# Substitutions in a minibinder against a Clavibacter michiganensis PadR family regulator

The target is a PadR family transcriptional regulator from Clavibacter michiganensis.

Target sequence: MSGVPTRQHPPERSFWNKAVLSLLVLHAIYAFERAHGYKVVSYLRDELALDVRGGTVYPLLNALETQGLLASIWLPGSGGPGRKEYYVTPDGKMELDRSCKTWFLFSETVSEALIKTAKEGGQ

Starting binder sequence: DYNQFFQFKNPKDKKRAAKYITRIAKLKKKIKKNLKKLASGEGGNKEAIIERIEKLQDKLDDVLDEFFKWGDEN

This is the structural model for those sequences.
């Protein structure tokens, strides 16, 4: 429980791999079919327990839309500003599928390597 | 720019957005000042400057998150 060391946070260290986070953003929007940006933030934080905030997620949404992997529509606010809701384009779905396969293969490769090391170290 | 995420149509929303933008700009300026101290070696204790930068970055992240939440959920 408590005994996990307080993590030092060096100034230039990236906390998140951009490619993994982009994959998870695409996943979240695909699962919701259509979502505004803060719904994605909440999902990543509350459901996936990732330490992310709007300042990280919103630039990724913009980048994915610029790349044609997401598209959006403008909706009026119900008491505040107008907002975007995002959905995954056909190109975005292709990228999501490819990235999932790459992640599963990478994850399997890493697991096999680590299991081998654990067996050798246990001798 | 925040216009790529939100449309601020009435004066009330524009005024509130301006308050967030001002708070964000002040925090960014403080972070920049402390980064210059760290790079130059001025200001003495390096660990203390790093800790200050980390606290300012966390506060900036909180303000940005509050702003984005307001924009999408109101």
């Amino acid at each position: 429980m408590s005994g996990v060391p307080t993590r030092q946070h060096p100034p230039e260290r990236s906390f998140w791999n951009k490619a993994v986070l982009s994959l998870l953003v695409l996943h979240a929007i695909y699962a919701f079919e259509r979502a505004h940006g803060y719904k994605v933030v909440s999902y990543l934080r509350d459901e996936l327990a990732l330490d992310v905030r709007g300042g990280t997620v919103y630039p990724l949404l913009n980048a994915l839309e610029t790349q044609g992997l997401l598209a959006s529509i403008w909706l009026p606010g119900s008491g505040g500003p107008g907002r975007k809701e995002y959905y995954v384009t056909p190109d975005g779905k292709m990228e999501l599928d490819r990235s999932c396969k790459t992640w599963f293969l990478f994850s399997e490769t890493v697991s096999e390597a680590l299991i081998k090391t654990a067996k050798e170290g246990g001798q | 720019d925040y216009n790529q995420f939100f449309q601020f149509k009435n004066p009330k929303d524009k005024k509130r957005a301006a308050k967030y933008i001002t708070r964000i700009a002040k925090l960014k300026k403080k972070i920049k000042k402390n980064l210059k101290k760290l790079a130059s070696g001025e200001g003495g204790n390096k660990e203390a400057i790093i800790e200050r930068i980390e606290k300012l970055q966390d506060k900036l992240d909180d303000v940005l998150d509050e702003f984005f939440k307001w924009g999408d959920e109101n």

All structures and effects on binding described here are computed, not measured.

## Asp61Trp

Asp61, in the binder's second helix, lies against target Arg53. If it becomes tryptophan, binding is predicted to be poorer than for the starting design, which remains the running best. The indole reaches target Pro10, Gly55 and Thr56 as well as Arg53, while binder Asn74 loses its backbone hydrogen bonds to target Gly79 and Gly80. The added surface probably does not make up for removing a negative charge beside the arginine.

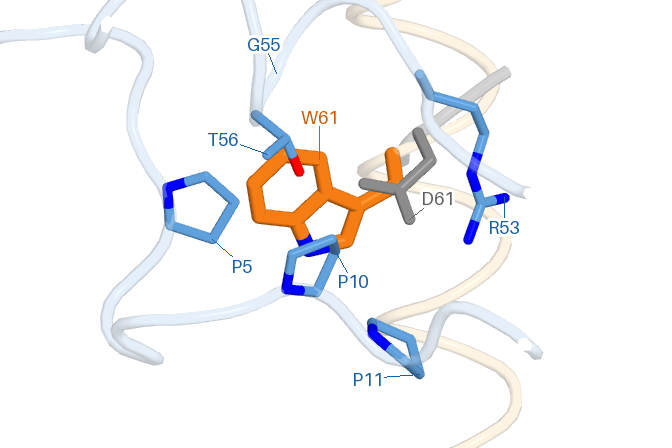
Asp61Trp near target Pro10, Arg53, Gly55 and Thr56, with the old side chain in gray, the new one in orange and target residues in blue. Only one of the repeated predictions is pictured each time, with dashes for its possible hydrogen bonds; the text goes by what most predictions agree on, which may be fewer bonds.

## Gln4Val, Phe68Trp and Lys69Met

Gln4, in the binder's N-terminal loop, hydrogen-bonds to target Asn62 and, through its backbone, to Lys84. In the second helix, Phe68 rests on target Gly54 and Tyr58, and Lys69 on Tyr38. Against the running best, the computed outcome is strongly negative. The mutant cannot be placed reliably on the target, so no single substitution can be blamed.

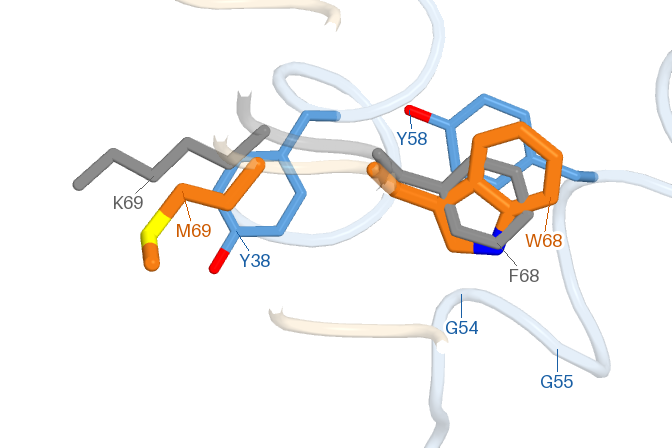
Phe68Trp and Lys69Met with target Tyr38, Gly54, Gly55 and Tyr58.

## Glu54Asp, Phe68Tyr and Glu73Ala

Binder Glu54, in the second helix, touches target His9, and Phe68 covers target Gly54 and Tyr58. Glu73, in the binder's C-terminal tail, only grazes target His36 and Tyr38. Predicted affinity for this mutant is sharply down. Asp54 forms a salt bridge with target Arg7, Tyr68 keeps the old ring's contacts and adds target Gly55, and Ala73 has no stable partner. Binder Asp13 loses target Pro81, and binder Asn74 loses its backbone bond to Gly79. These modest shifts do not readily explain so large a drop.

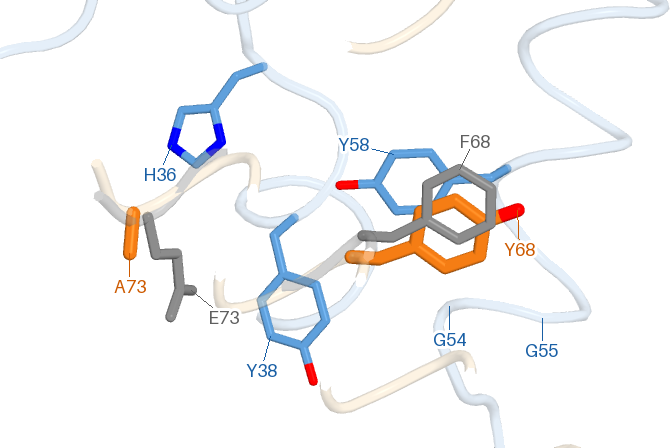
Phe68Tyr and Glu73Ala with target His36, Tyr38, Gly54, Gly55 and Tyr58.

## Gln7Thr, Asp58Tyr and Asp72Tyr

Binder Gln7 lies against target Trp74 and pairs backbones with Gly82, and binder Asp58 forms a salt bridge with target Arg53. Binder Asp72, at the end of the second helix, hydrogen-bonds to target Tyr58, Arg83 and the backbone of Gly37 and Tyr38. The variant is predicted to bind far worse, and its position on the target is uncertain. Replacing two well-connected carboxylates with bulky rings is a plausible cause, although the substitutions are not separated.

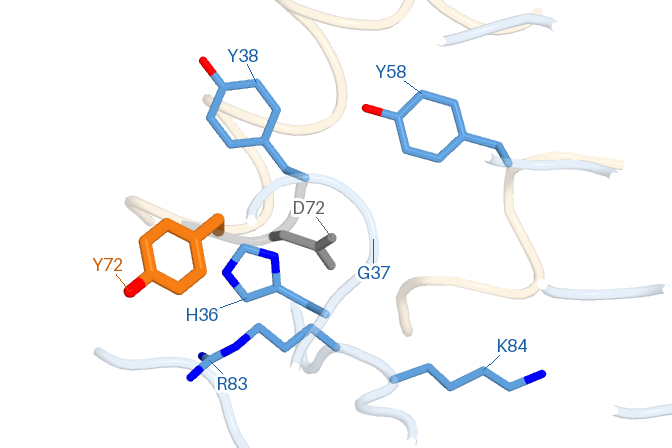
Asp72Tyr among target His36, Gly37, Tyr38, Tyr58, Arg83 and Lys84.

## Asp61Glu

Binder Asp61 contacts target Arg53 without forming a salt bridge. Glutamate here is expected to raise affinity, and the mutant becomes the running best. Glu61 still lies against Arg53. Binder Phe6 gains contact with target Arg83, and binder Glu73 with Tyr38. Binder Asp58 loses its backbone hydrogen bond to Arg53, and binder Asn74 loses those to target Gly79 and Gly80, so that loss is unlikely to explain the tryptophan result. Keeping the charge on a longer, more flexible side chain may let the helix settle better.

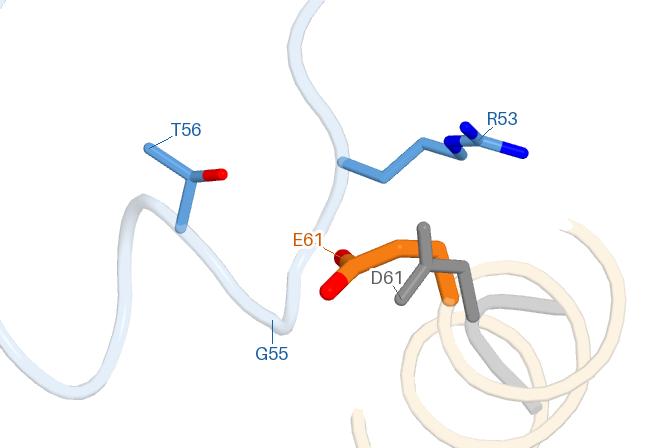
Asp61Glu beside target Arg53, Gly55 and Thr56.

## Gln7Asn, Glu61Tyr and Phe68Tyr

Binder Gln7 meets target Trp74 and Gly82, binder Glu61 meets Arg53, and binder Phe68 covers target Gly54, Gly55 and Tyr58. With all three substitutions, binding is predicted to be much poorer. No dependable bound arrangement emerges. An aromatic ring at binder position 61 and tyrosine at 68 each appeared in an earlier unfavorable mutant, but neither is isolated here.

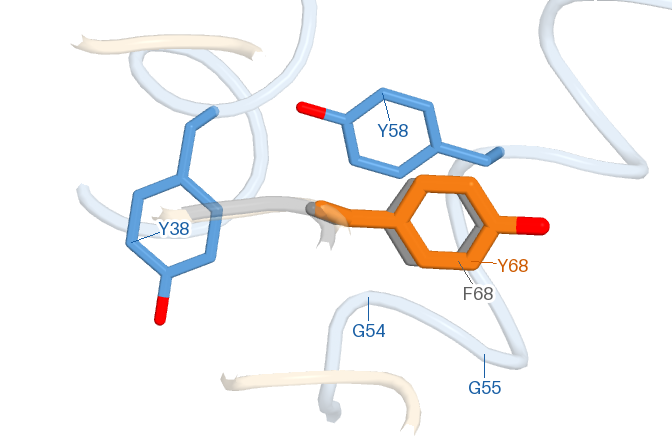
Phe68Tyr laid onto the earlier design's pose, with target Tyr38, Gly54, Gly55 and Tyr58.

## Phe5Trp

Phe5, in the binder's N-terminal loop, sits against Tyr58 and Asn62 on a target helix. Compared with the running best, the computed outcome for tryptophan is flat, and it is not retained. Trp5 keeps both contacts and adds a hydrogen bond to the Tyr58 backbone. The site appears to accept either ring, with little net benefit from the extra bond.

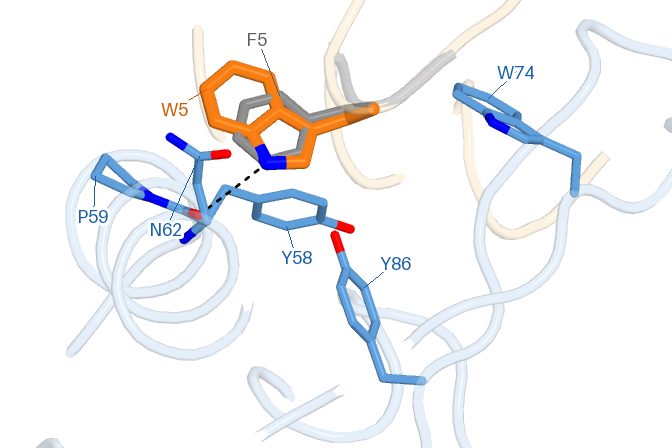
Phe5Trp with target Tyr58, Pro59, Asn62, Trp74 and Tyr86.

## Phe5Trp, Leu64Glu and Gly71Ala

Binder Phe5 contacts target Tyr58 and Asn62. In the second helix, Leu64 rests on target Gly55, and Gly71 lies at the fringe of target Pro81 and Arg83. Predicted affinity is up, and all three substitutions pass into the running best.

Trp5 again bonds to the Tyr58 backbone, while Glu64 and Ala71 only brush the target. Binder Glu61 now forms a salt bridge with Arg53, and binder Phe6 and Phe68 gain target Tyr58 and Tyr38, respectively. Since Phe5Trp alone is neutral, the gain probably needs at least one of the other substitutions. Alanine may steady the helix, and glutamate adds negative charge to the face that meets Arg53, but neither is tested alone.

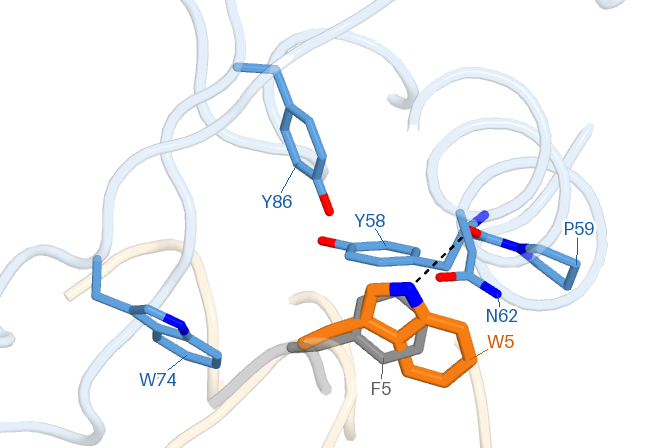
Phe5Trp, one of this mutant's substitutions, with target Tyr58, Pro59, Asn62, Trp74 and Tyr86.

## Phe8Ser

Binder Phe8 lies against Pro81 in a target loop. The serine variant is predicted to bind far worse. Ser8 touches target Trp74 instead, and binder Lys9 takes up contact with Pro81. Binder Gln4 trades its original hydrogen bonds for a different one to target Lys84, and Trp5 loses its bond to the Tyr58 backbone. Aromatic rings stack well on proline, and this pairing probably holds the binder's N-terminal loop in position.

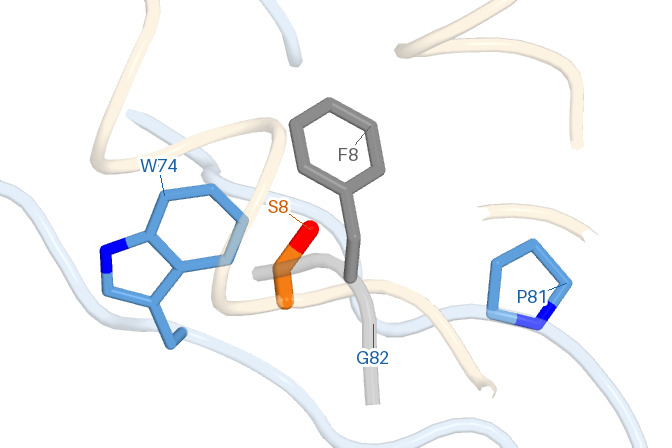
Phe8Ser near target Trp74, Pro81 and Gly82.

## Asn74Gln

The binder's last residue, Asn74, touches target Gly77 and Gly80 and hydrogen-bonds to Arg83 and the backbone of Ser78 and Pro81. Glutamine is expected to leave affinity intact, and the running best is unchanged. Gln74 keeps the bonds to Ser78 and Pro81 and lies against Arg83 without bonding to it. The amide group appears to matter more than the side chain's length.

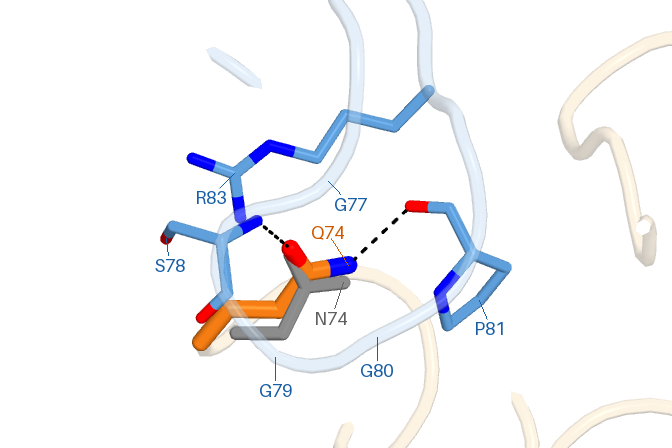
Asn74Gln beside the target loop from Gly77 to Pro81 and Arg83.

## Gln4Leu, Phe8Tyr and Glu54His

Binder Gln4 bonds to target Asn62 and Lys84, Phe8 rests on target Pro81, and binder Glu54 now has no lasting contact. If these substitutions are made, binding is predicted to be poorer. Leu4 keeps the backbone bond to Lys84 but cannot bond to Asn62. Tyr8 stays on Pro81, and His54 has no stable partner either. This mutant alone does not show which substitution carries the cost.

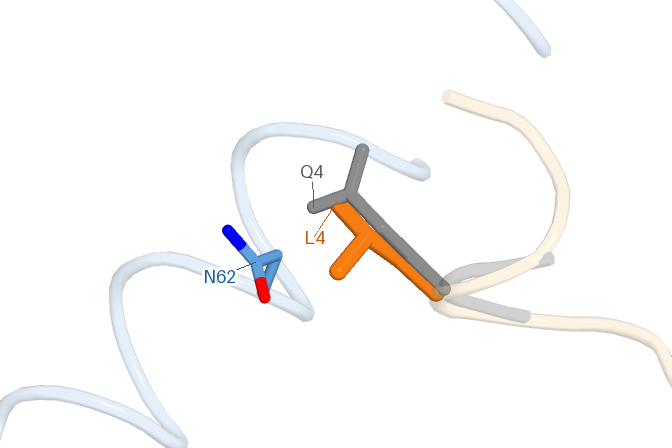
Gln4Leu beside target Asn62.

## Trp5His, Asp65Pro and Asn74Gln

Binder Trp5 contacts target Tyr58 and Asn62, and binder Asn74 holds the target loop around Ser78. Asp65, in the second helix, touches target Arg53 and hydrogen-bonds to Tyr38 and the Gly54 backbone. The computed outcome is strongly negative relative to the running best, with no well-defined complex. Asn74Gln is tolerated alone, which points to the other two substitutions. Proline is the likelier culprit, since it removes the carboxylate and tends to break helices, but His5 may contribute.

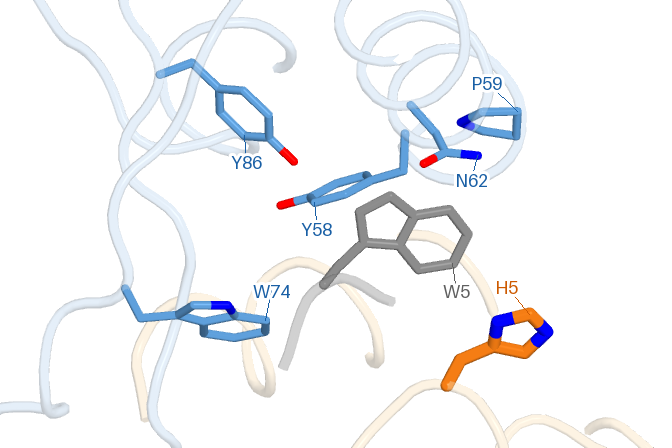
Trp5His laid onto the earlier design's pose, with target Tyr58, Pro59, Asn62, Trp74 and Tyr86.

## Asn74Leu

The amide of binder Asn74 hydrogen-bonds to the target backbone at Ser78 and Pro81. With leucine, predicted affinity falls steeply. Leu74 contacts only Pro81. Binder Asp13 also loses target Gly80 and Pro81, and Phe6 loses Arg83. Leucine is close to asparagine in size, so, given the glutamine result, the exposed backbone of this glycine-rich loop probably needs a polar partner.

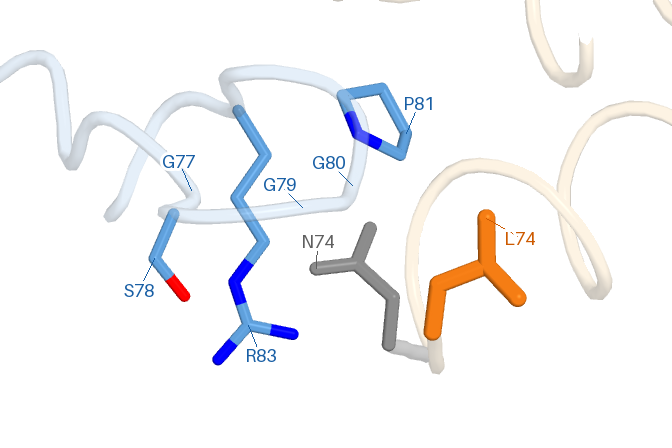
Asn74Leu beside the target loop from Gly77 to Pro81 and Arg83.

## Gln4Asn

Binder Gln4 bonds to target Asn62 through its side chain and to Lys84 through its backbone. The asparagine variant is predicted to bind about as well, and is not carried forward. Asn4 keeps only the Lys84 bond, and binder Asn74 loses touch with target Gly77. The Asn62 bond therefore seems dispensable, and its loss is unlikely to explain the mutant containing Gln4Leu.

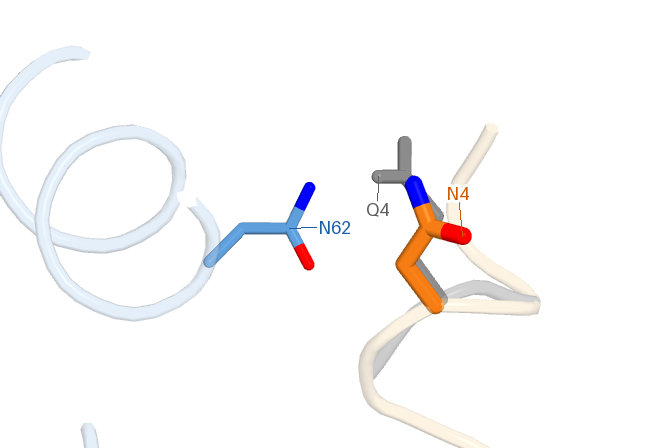
Gln4Asn beside target Asn62.

## Phe8Tyr

The ring of binder Phe8 lies against target Pro81. Tyrosine here is expected to lower affinity. Tyr8 keeps the same contact, so the contacts offer no explanation, though the hydroxyl may be poorly accommodated. This substitution could account for the decline seen when it was combined with Gln4Leu and Glu54His.

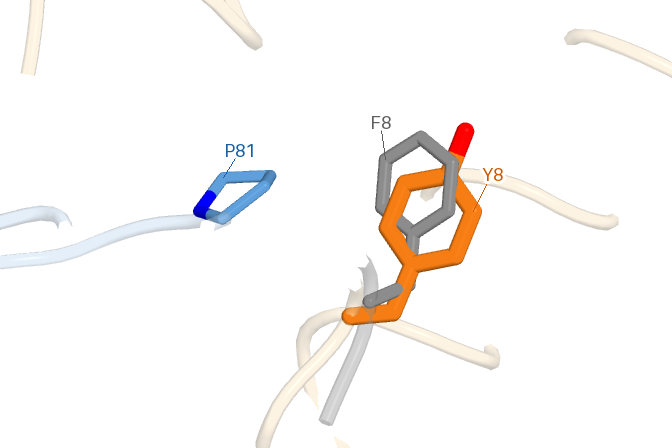
Phe8Tyr against target Pro81.

## Lys69Arg

Binder Lys69 lies along target Tyr38. If it becomes arginine, predicted binding is comparable, and the running best stands. Arg69 keeps the Tyr38 contact but brings its positive charge close to target Arg45. Repulsion there may offset any advantage of the broader side chain against the tyrosine ring.

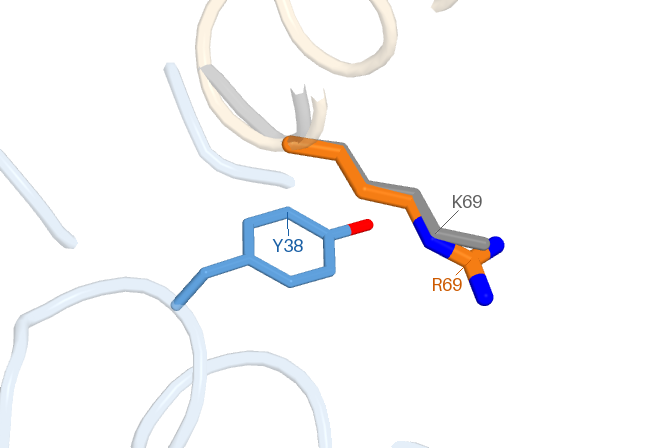
Lys69Arg against target Tyr38.

## Phe6Trp

Phe6, in the binder's N-terminal loop, contacts target Tyr58 and Arg83. Against the running best, the computed outcome for tryptophan is negative. Trp6 keeps both contacts, but binder Trp5 loses its bond to the Tyr58 backbone, and binder Phe68 and Glu73 lose target Tyr38. The larger ring probably displaces its neighbors.

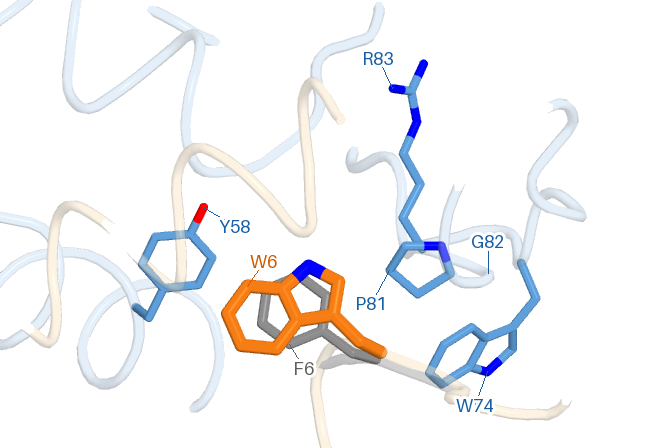
Phe6Trp with target Tyr58, Trp74, Pro81, Gly82 and Arg83.

## The final design and what the target favors

The best design overall carries Phe5Trp, Asp61Glu, Leu64Glu and Gly71Ala. It is predicted to bind far better than the starting design, and its interface is modelled with confidence.

Final binder sequence: DYNQWFQFKNPKDKKRAAKYITRIAKLKKKIKKNLKKLASGEGGNKEAIIERIEKLQDKLEDVEDEFFKWADEN

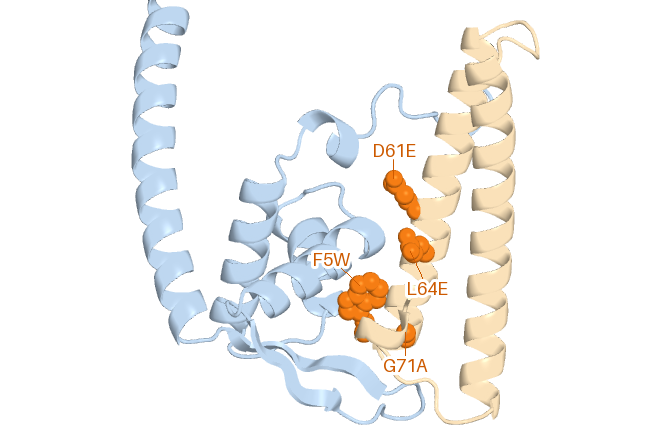
The final complex, with the target in pale blue, the binder in pale orange and the side chains that differ from the start as orange spheres.

The predictions favor an acidic face on the binder's second helix. Asp58, Glu61 and Asp62 form salt bridges with target Arg53, and at position 61 glutamate is preferred to aspartate, and aspartate to tryptophan. Binder Asp65 and Asp72 hydrogen-bond around target Tyr38, with Phe68 between them against target Tyr38, Gly54 and Tyr58. These three are replaced only in combinations, all strongly unfavorable, so keeping them is prudent although their individual importance is unproven. Binder position 69 accepts lysine or arginine, while Glu64 and Ala71 are supported only together with Trp5.

In the binder's N-terminal loop, the predictions favor aromatic rings of the proper size: phenylalanine or tryptophan at 5 and phenylalanine at 6, both against target Tyr58, and phenylalanine at 8 against target Pro81. Binder positions 4 and 74 each accept asparagine or glutamine, with the latter position bonding to the backbone of the target's glycine-rich loop. The predictions argue against tryptophan at binder positions 6 and 61, serine or tyrosine at 8, leucine at 74 and, less directly, proline within the second helix.